# Side-chain replacements in a minibinder against L-threonylcarbamoyladenylate synthase

The target, L-threonylcarbamoyladenylate synthase from Bacteroidota: MNNFSAFDDDLEQALATLIDGGIILYPTDTIWGLGCDATNDQAVKRIFDIKKRPSHNPFIILVHSEAMLLKYVEEVPEIAFELIENAKQPLTLIFPKAKKISPLVCGQDNSIAIRVVNEPFCKALISTLKKPIVSTSANISGEPNPAIFSEIHQTIKQSVDYIVKYRQQDTTCHQPSSIIKILSNNKIEKIR

The starting binder, 63 residues long: MTERARRLLREIIEFLGLDESDPVDAIEERLRERGFSKSNQRYVARALQELAERGEDPYDIVR

This is the structural model for those sequences.
């Protein structure tokens, strides 16, 4: 069946924006996010500026699959397989050794927060871009996180290069992901 | 779990450039040749083990 998806035009525009090093405002499997190519230092710096965020406060990056996850982390322990299997809500895992990514998205200890995103637009966009995408809340640092598109302040909407149209009318209130840190001794720490 | 294992292996097999004419143990050998860490190799091996426990051939999932 040759049906176009509800977001084909958005996909084309968001992809072009990301390739050019631009910033998008887009829906995820959690809340709406500000995003850029996570391997592009200048784009990452721009998101820090937009959010007025301290420069060493790391971002979550989105990948479309576990196979993609393996490209950006030196060591993905088997416990991650079980954590992903048992997750009942969107899950972000913090791994201790990032690779092939902008250091600006990482913790000072070279840790990296990654979510395998389960949302059709995000999966299509990331698989076509072939790069991970930054995901951070669409607000100035320290202000409340918008739960739906209409709560996103106009200043934020005006600061990005492309605003995805898909799901702007969705009034379902989503929650941020759970976050679990994987420690070097095979132990875990629930962050949120 | 089985569907996640299939999805992971489909992408890994495609990335490695393997197909049904290759032996199954070529997957682990090619991962090593491509410089995957031992931890990442074991992660993929966990998915292979899942399929083997169910009697599934990893190459059937790429068709």
């Amino acid at each position: 069946m040759n049906n176009f998806s509800a977001f084909d035009d958005d996909l084309e525009q968001a992809l072009a924006t990301l390739i050019d090093g631009g910033i998008i405002l887009y829906p995820t499997d959690t809340i709406w996010g500000l995003g850029c190519d996570a391997t592009n230092d200048q784009a990452v710096k721009r998101i820090f500026d937009i959010k007025k965020r301290p420069s060493h406060n790391p971002f979550i990056i989105l990948v479309h699959s576990e196979a993609m996850l393996l490209k950006y982390v030196e060591e993905v322990p088997e416990i991650a397989f079980e954590l992903i299997e048992n997750a009942k809500q969107p899950l972000t895992l913090i791994f201790p050794k990032a690779k092939k990514i902008s250091p600006l998205v990482c913790g000072q200890d070279n840790s990296i927060a990654i979510r395998v995103v389960n949302e059709p637009f995000c999966k299509a966009l990331i698989s076509t871009l072939k790069k991970p995408i930054v995901s951070t809340s669409a607000n100035i640092s320290g202000e409340p996180n918008p739960a739906i598109f209409s709560e996103i302040h106009q200043t934020i909407k005006q600061s990005v290069d492309y605003i995805v149209k898909y799901r702007q009318q969705d009034t379902t209130c989503h929650q941020p992901s759970s976050i679990i840190k994987i420690l070097s001794n095979n132990k875990i720490e629930k962050i949120r | 779990m089985t569907e996640r294992a299939r999805r992971l292996l489909r992408e890994i097999i495609e990335f490695l450039g393997l197909d049904e004419s290759d032996p199954v143990d070529a997957i682990e050998e090619r991962l090593r040749e491509r410089g995957f860490s031992k931890s990442n190799q074991r992660y993929v091996a966990r998915a292979l083990q899942e399929l083997a426990e169910r009697g599934e051939d990893p190459y059937d999932i790429v068709r």

The site combined two helical stretches of the target with the loop between them. It offered a nonpolar patch (A67, L70, V76, F81), several glutamates (E66, E74, E75, E78, E85), the positively charged K71, and exposed backbone from L70 to V76. The binder faced it with helix 1, helix 3 and the loop leading into helix 3.

All structures and changes in binding described here came from computation, with no experimental measurement. Each round made one replacement in the parent, meaning the best design up to that point, and was compared with it.

## Helices 1 and 3, facing the target's glutamates and loop

In round 1, the predicted verdict on R to K at position 42 was essentially unchanged binding. The binder's R42, on helix 3, had rested against the target's E78, whereas lysine made no lasting contact. Elsewhere, the binder's R4 gained a salt bridge to E78, and its E11 came near the like-charged E66 of the target. The contact at 42 seemed dispensable, and the parent was kept.

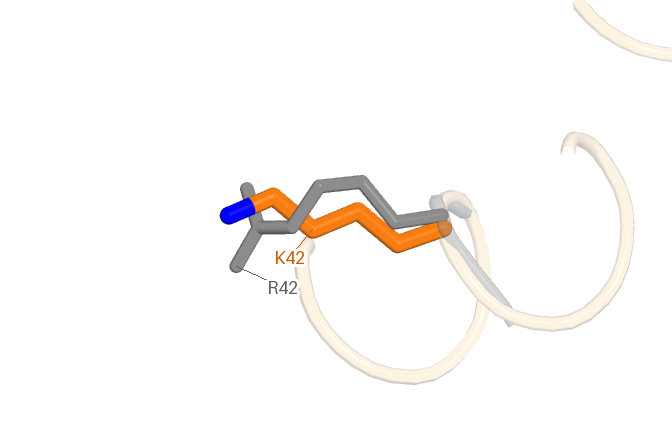
R to K at position 42, with the old binder overlaid on the new pose and no target residue near enough to draw; close-ups show old side chains in gray, new ones in orange and target residues in blue. Here and below, any dashes link polar atoms that lie close in one sampled model; only those that persist from model to model count as bonds in the text.

With R to G at position 4 in round 2, predicted binding appeared greatly diminished. From helix 1, R4 had formed salt bridges with the target's E66 and E85, hydrogen-bonded to the backbone of F81 and lain against I84 and E85. The variant could not be placed reliably on the target. Glycine removes both reach and positive charge, which probably mattered on so acidic a surface, and it also tends to destabilize helices.

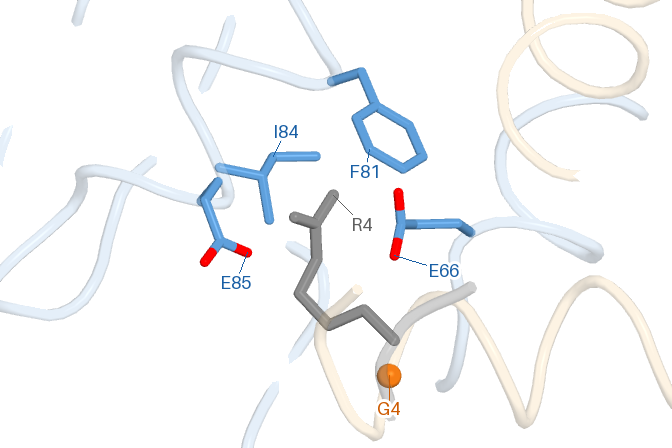
R to G at position 4, overlaid on the parent's pose, with target residues E66, F81, I84 and E85.

Round 3 brought N to L at position 40. Relative to the parent, the expected affinity was sharply lowered. N40, early in helix 3, had hydrogen-bonded to the target's backbone at L70, V73, E74 and V76, and no trustworthy binding arrangement emerged with leucine. The two side chains are similar in size, but only asparagine has an amide to donate and accept hydrogen bonds. Leucine would presumably have covered those backbone groups without satisfying them.

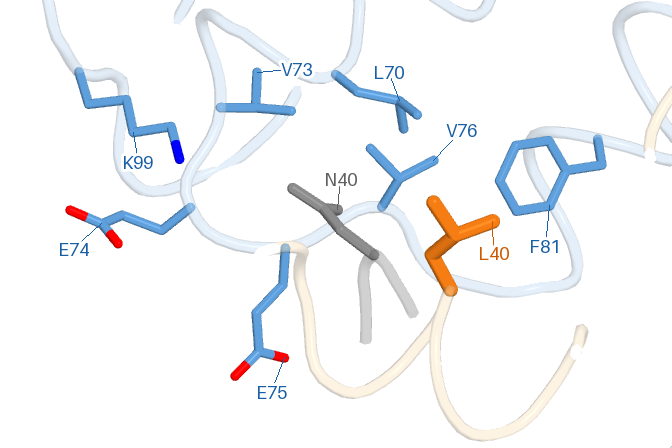
N to L at position 40, with target residues L70, V73, E74, E75, V76, F81 and K99.

When Y to F at position 43 was made in round 4, the modelled affinity fell steeply. Y43, on helix 3, had laid its ring against the target's L70, V76, A80 and F81 while hydrogen-bonding to E66. With phenylalanine, the binder's placement became uncertain. Only the hydroxyl had been removed, which suggested that this position needed a polar tip as well as a ring.

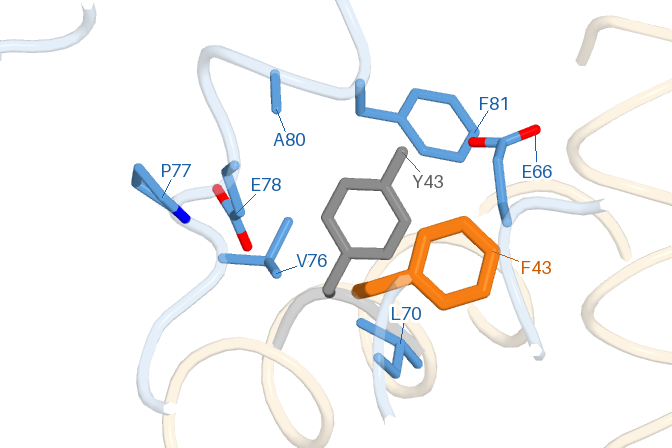
Y to F at position 43, overlaid on the parent's pose, with target residues E66, L70, V76, P77, E78, A80 and F81.

In round 5, N to W at position 40 was predicted to weaken binding severely. Again the binder found no convincing position. Tryptophan has a hydrogen-bond donor, but its bulky ring could hardly reproduce the way asparagine met the target's backbone. Together with leucine, it pointed to a need for a compact polar group, and the starting design remained the parent.

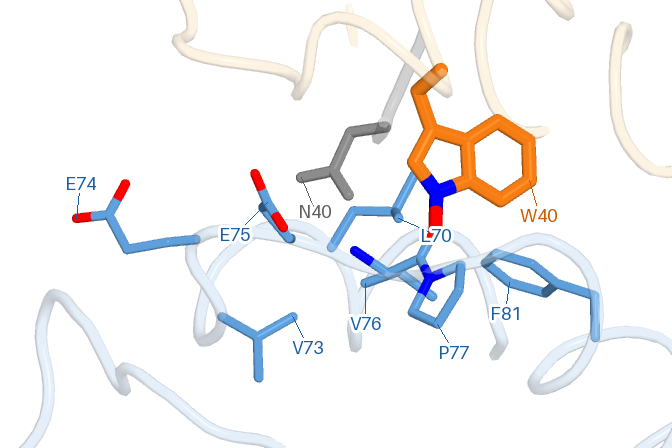
N to W at position 40, with target residues L70, V73, E74, E75, V76, P77 and F81.

## Helix 2 and the outskirts of the interface

Round 6 assessed R to E at position 34, and the computed verdict was strongly beneficial. R34, on helix 2, had made no consistent contact, whereas glutamate formed a salt bridge with the target's K71. On binder helix 1, R4 also gained a salt bridge to the target's E78, and R7 gained one to E66 while settling against E85. Reversing the charge plausibly turned repulsion near K71 into attraction, although the helix 1 contacts may have contributed. This variant became the parent.

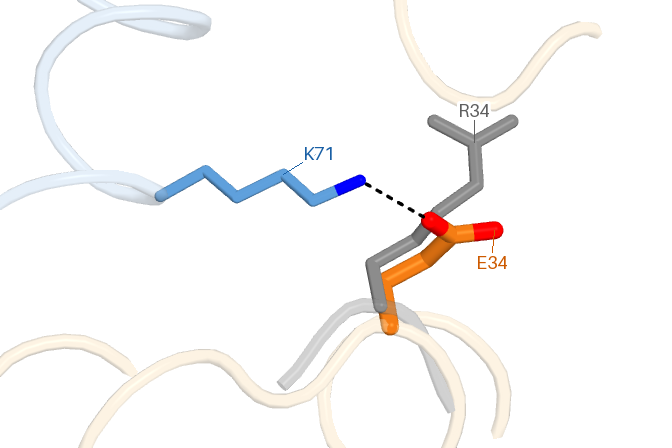
R to E at position 34, with the old binder overlaid on the new pose, beside the target's K71.

The predicted verdict on Q to E at position 49, in round 7, was little change in binding. Neither side chain at this helix 3 position held any contact with the target, so the added negative charge apparently had nothing to act on. The replacement was not kept.

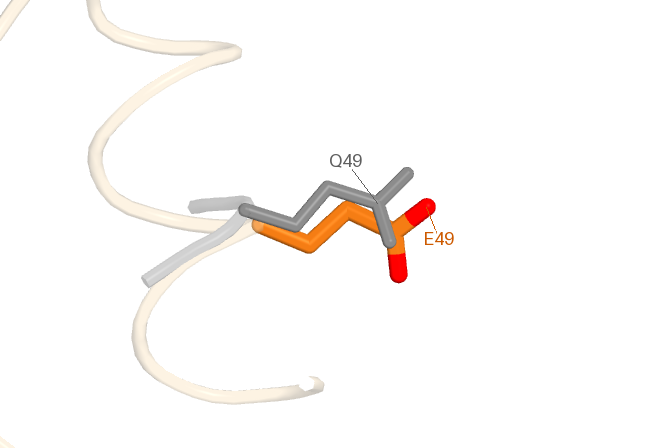
Q to E at position 49, with no target residue near enough to draw.

In the presence of E to R at position 14, in round 8, modelled binding appeared about the same. Neither residue engaged the target, though neighbors on helix 1 shifted. The binder's I12 met the target's L70, and F15 met H64 and A67, while L8 left A67 and E11 lost its hydrogen bonds to the target's backbone. These gains and losses may have offset each other, and the parent stood.

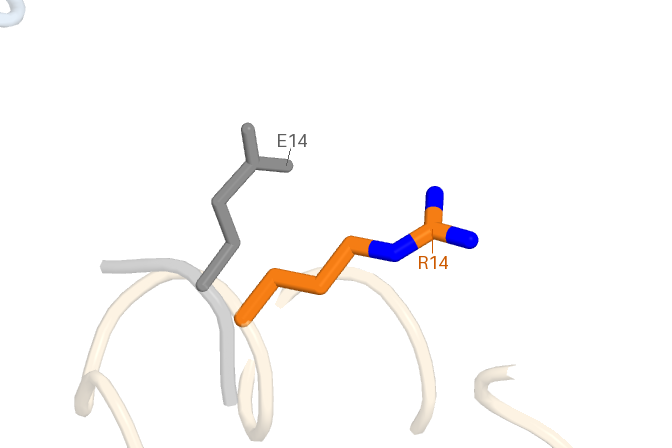
E to R at position 14, with no target residue near enough to draw.

Round 9 brought E to D at position 34. Predicted affinity was neither appreciably raised nor lowered. The shorter aspartate only grazed the target's K71 and K100 where glutamate had formed a salt bridge, and the binder's F15 picked up contact with the target's H64. This suggested that the benefit in round 6 owed more to exchanging positive charge for negative near these lysines than to one precise ion pair. E34 was retained.

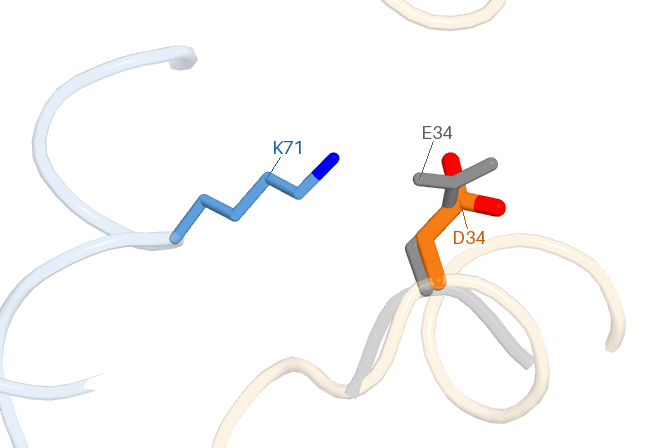
E to D at position 34, beside the target's K71.

## The connecting loop, the N-terminal end and positions off the contact face

When F to L at position 36 was made in round 10, the expected affinity dropped. Leucine touched the target's L70 and K71 from the binder's loop, just as phenylalanine had. The binder's Y43 gained a hydrogen bond to the target's E78, while L8 lost contact with A67. The smaller side chain probably covered L70 and the hydrocarbon stem of K71 less fully than the ring did, and F36 stayed.

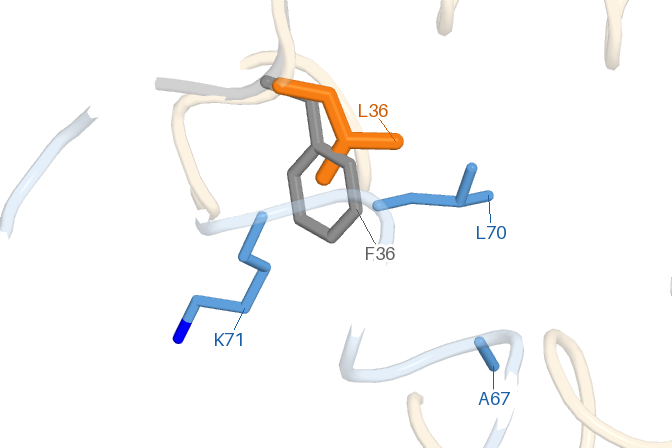
F to L at position 36, with target residues A67, L70 and K71.

In round 11, R to Y at position 4 was predicted to weaken binding greatly. In this parent, R4 had formed salt bridges with the target's E78 and E85 and leaned on F81. Tyrosine kept only a contact with E85, and other helix 1 contacts were reshuffled. Since a large neutral residue fared badly as glycine had, the positive charge seemed to be what counted.

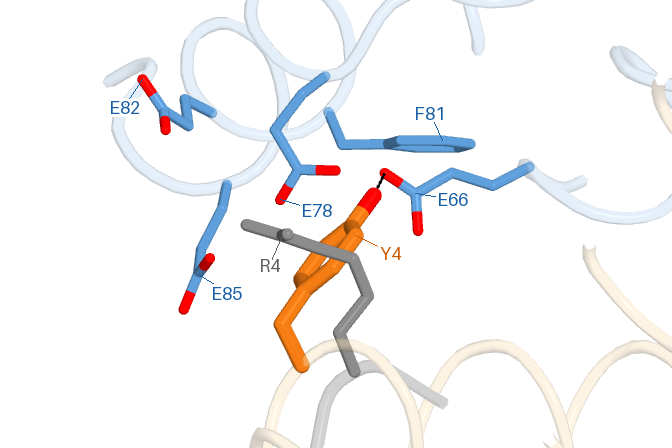
R to Y at position 4, with target residues E66, E78, F81, E82 and E85.

Round 12 assessed L to A at position 31, and the computed verdict was beneficial. Neither residue at this helix 2 position had a stable contact with the target. Elsewhere, the binder's I12 reached the target's L70, F15 reached A67, and N40 gained a hydrogen bond to the backbone of V76. Meanwhile R4 left F81, and L8 left A67 and L70. The smaller side chain may have let the binder's helices settle differently, but the contacts did not establish a cause. This variant, carrying A31 and E34, became the parent.

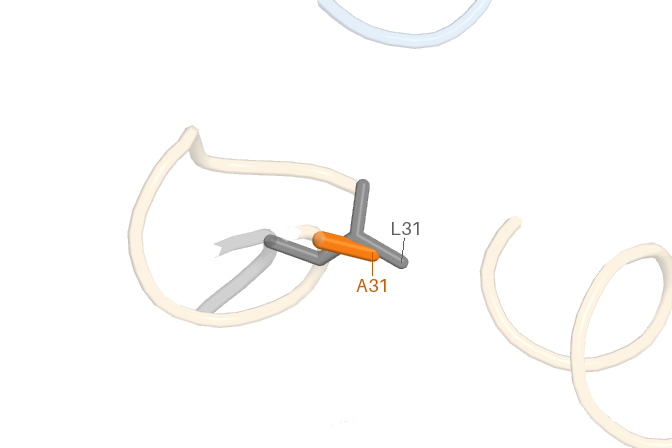
L to A at position 31, with no target residue near enough to draw.

The predicted verdict on T to I at position 2, in round 13, was reduced binding. Neither residue held a contact with the target, so the interface offered no explanation. Threonine just before a helix often caps its first turn, which isoleucine cannot do, but that was only a possible cause. T2 was kept.

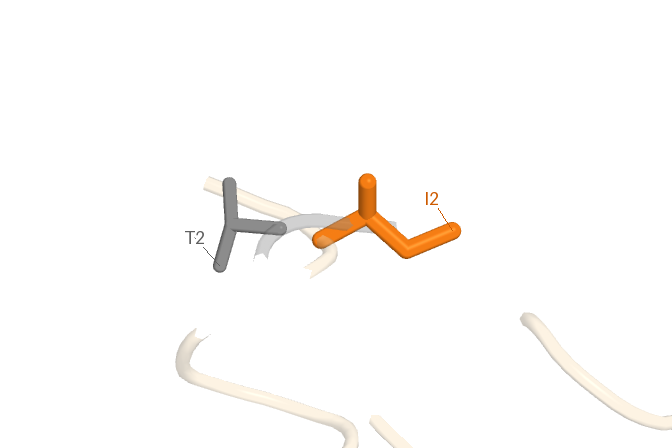
T to I at position 2, with no target residue near enough to draw.

With E to M at position 50 in round 14, modelled binding appeared diminished. This helix 3 position stayed clear of the target in both designs. However, the binder's N40 and Y43 lost their hydrogen bonds to the backbone of the target's V76, and Y43 also left L70, while R4 regained F81. The loosening at N40 and Y43 may have explained the decline, though its link to methionine was unclear. The parent stood.

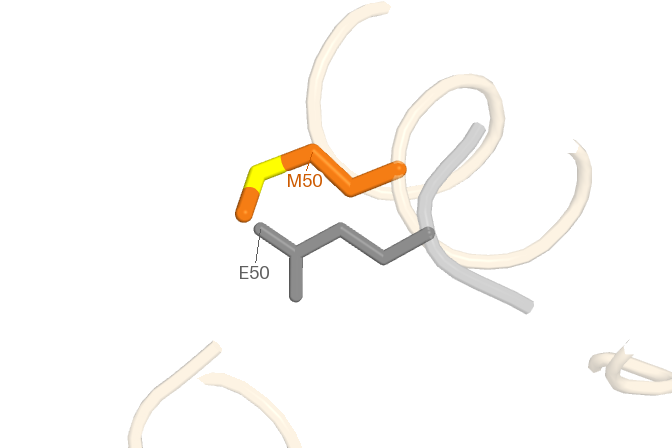
E to M at position 50, with no target residue near enough to draw.

## Across the site from E75 to E66

Round 15 brought S to A at position 39. Relative to the parent, predicted affinity stayed roughly level. At the start of helix 3, alanine lay against the target's E75 as serine had, and the binder's R42 gained a salt bridge to that glutamate. The serine hydroxyl appeared unnecessary, but removing it offered no advantage, so S39 stayed.

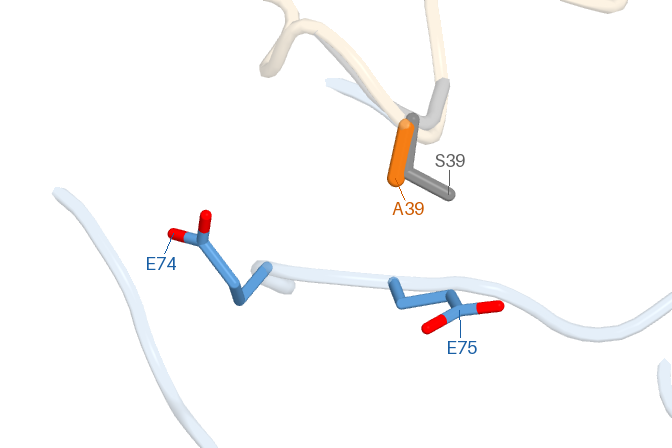
S to A at position 39, with target residues E74 and E75.

When S to V at position 39 was made in round 16, the expected affinity was largely preserved. Valine also rested on the target's E75, and the binder's N40 added a hydrogen bond to the backbone of E74. The position evidently accepted various small side chains, and an extra hydrogen bond nearby did not guarantee a gain. The parent was again kept.

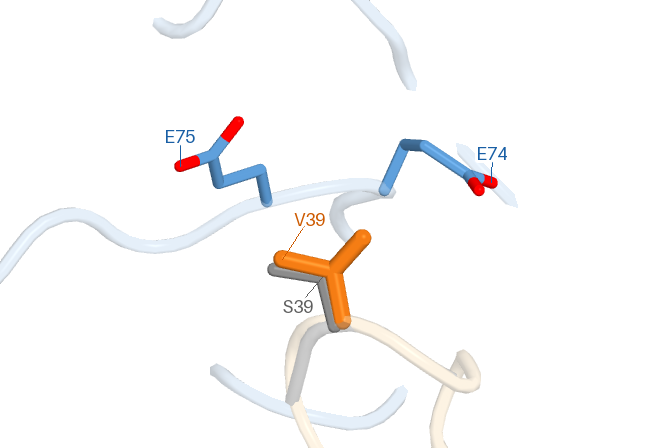
S to V at position 39, with target residues E74 and E75.

In round 17, F to Q at position 36 was predicted to weaken binding drastically. The binder's loop lost the ring that had covered the target's L70 and K71, and no dependable bound arrangement was found. Phenylalanine led, leucine trailed and polar glutamine trailed much further, an order consistent with a need for broad nonpolar surface.

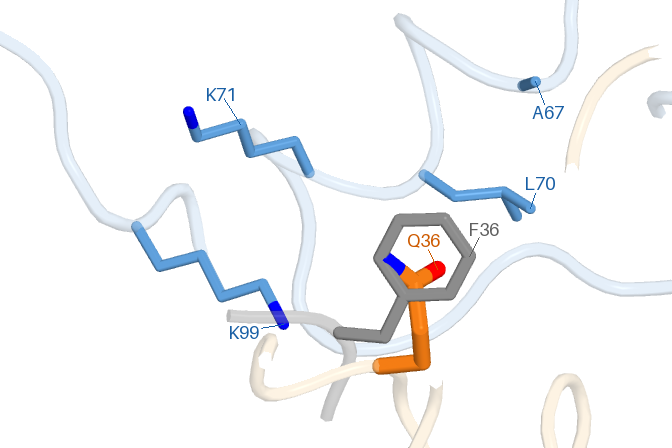
F to Q at position 36, with target residues A67, L70, K71 and K99.

Round 18 assessed R to Y at position 7, and the computed verdict was strongly detrimental. From helix 1, R7 had formed salt bridges with the target's E66 and E85, whereas tyrosine kept no regular contact. The binder's E11 and N40 also lost hydrogen bonds to the target's backbone at E66 and V76 respectively, and Y43 left L70. Losing the charge seemed to loosen the interface well beyond helix 1, and R7 was kept.

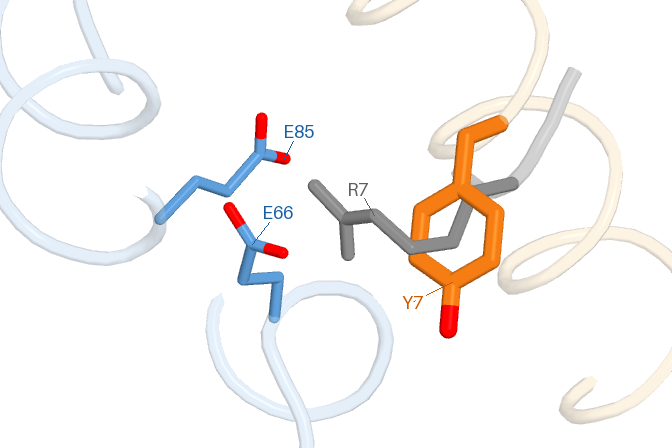
R to Y at position 7, with target residues E66 and E85.

## What the predictions favored at this site

The best design overall came from round 12 and carried R to E at position 34 and L to A at position 31. It was predicted to bind far better than the start, with a confidently modelled interface.

Its sequence: MTERARRLLREIIEFLGLDESDPVDAIEERAREEGFSKSNQRYVARALQELAERGEDPYDIVR

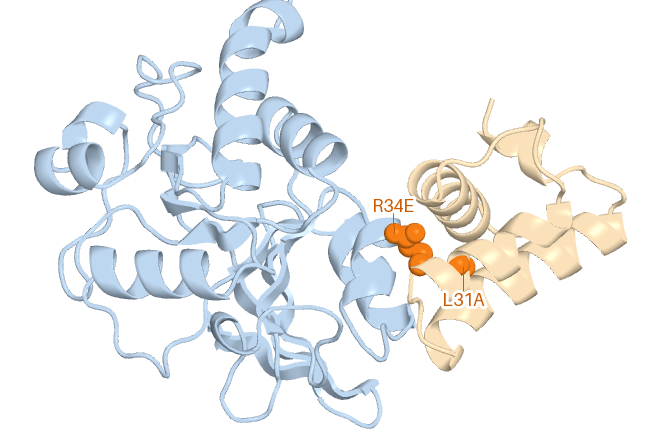
The whole final complex, with the target in pale blue, the binder in pale orange and the side chains that differ from the start as orange spheres.

The predictions favored arginine at binder positions 4 and 7, facing the target's glutamates, although R4 only rested against E85 in the final model. Near the target's K71 they favored an acid at position 34, either glutamate or aspartate. Charge was therefore best matched locally, even on a mostly acidic site.

In the center, they favored a compact amide at binder position 40 for the target's exposed backbone, tyrosine with its hydroxyl at 43, and a large nonpolar ring at 36. The binder's L8, I12 and F15 supplied further nonpolar contact but were never varied. Positions 14, 39, 42 and 49 tolerated the replacements tried.

The predictions argued against neutral residues at 4 or 7, arginine at 34, hydrophobic side chains at 40, loss of the hydroxyl at 43, and smaller or polar residues at 36. Positions off the interface also needed care, since alanine was preferred to leucine at 31, threonine to isoleucine at 2, and glutamate to methionine at 50.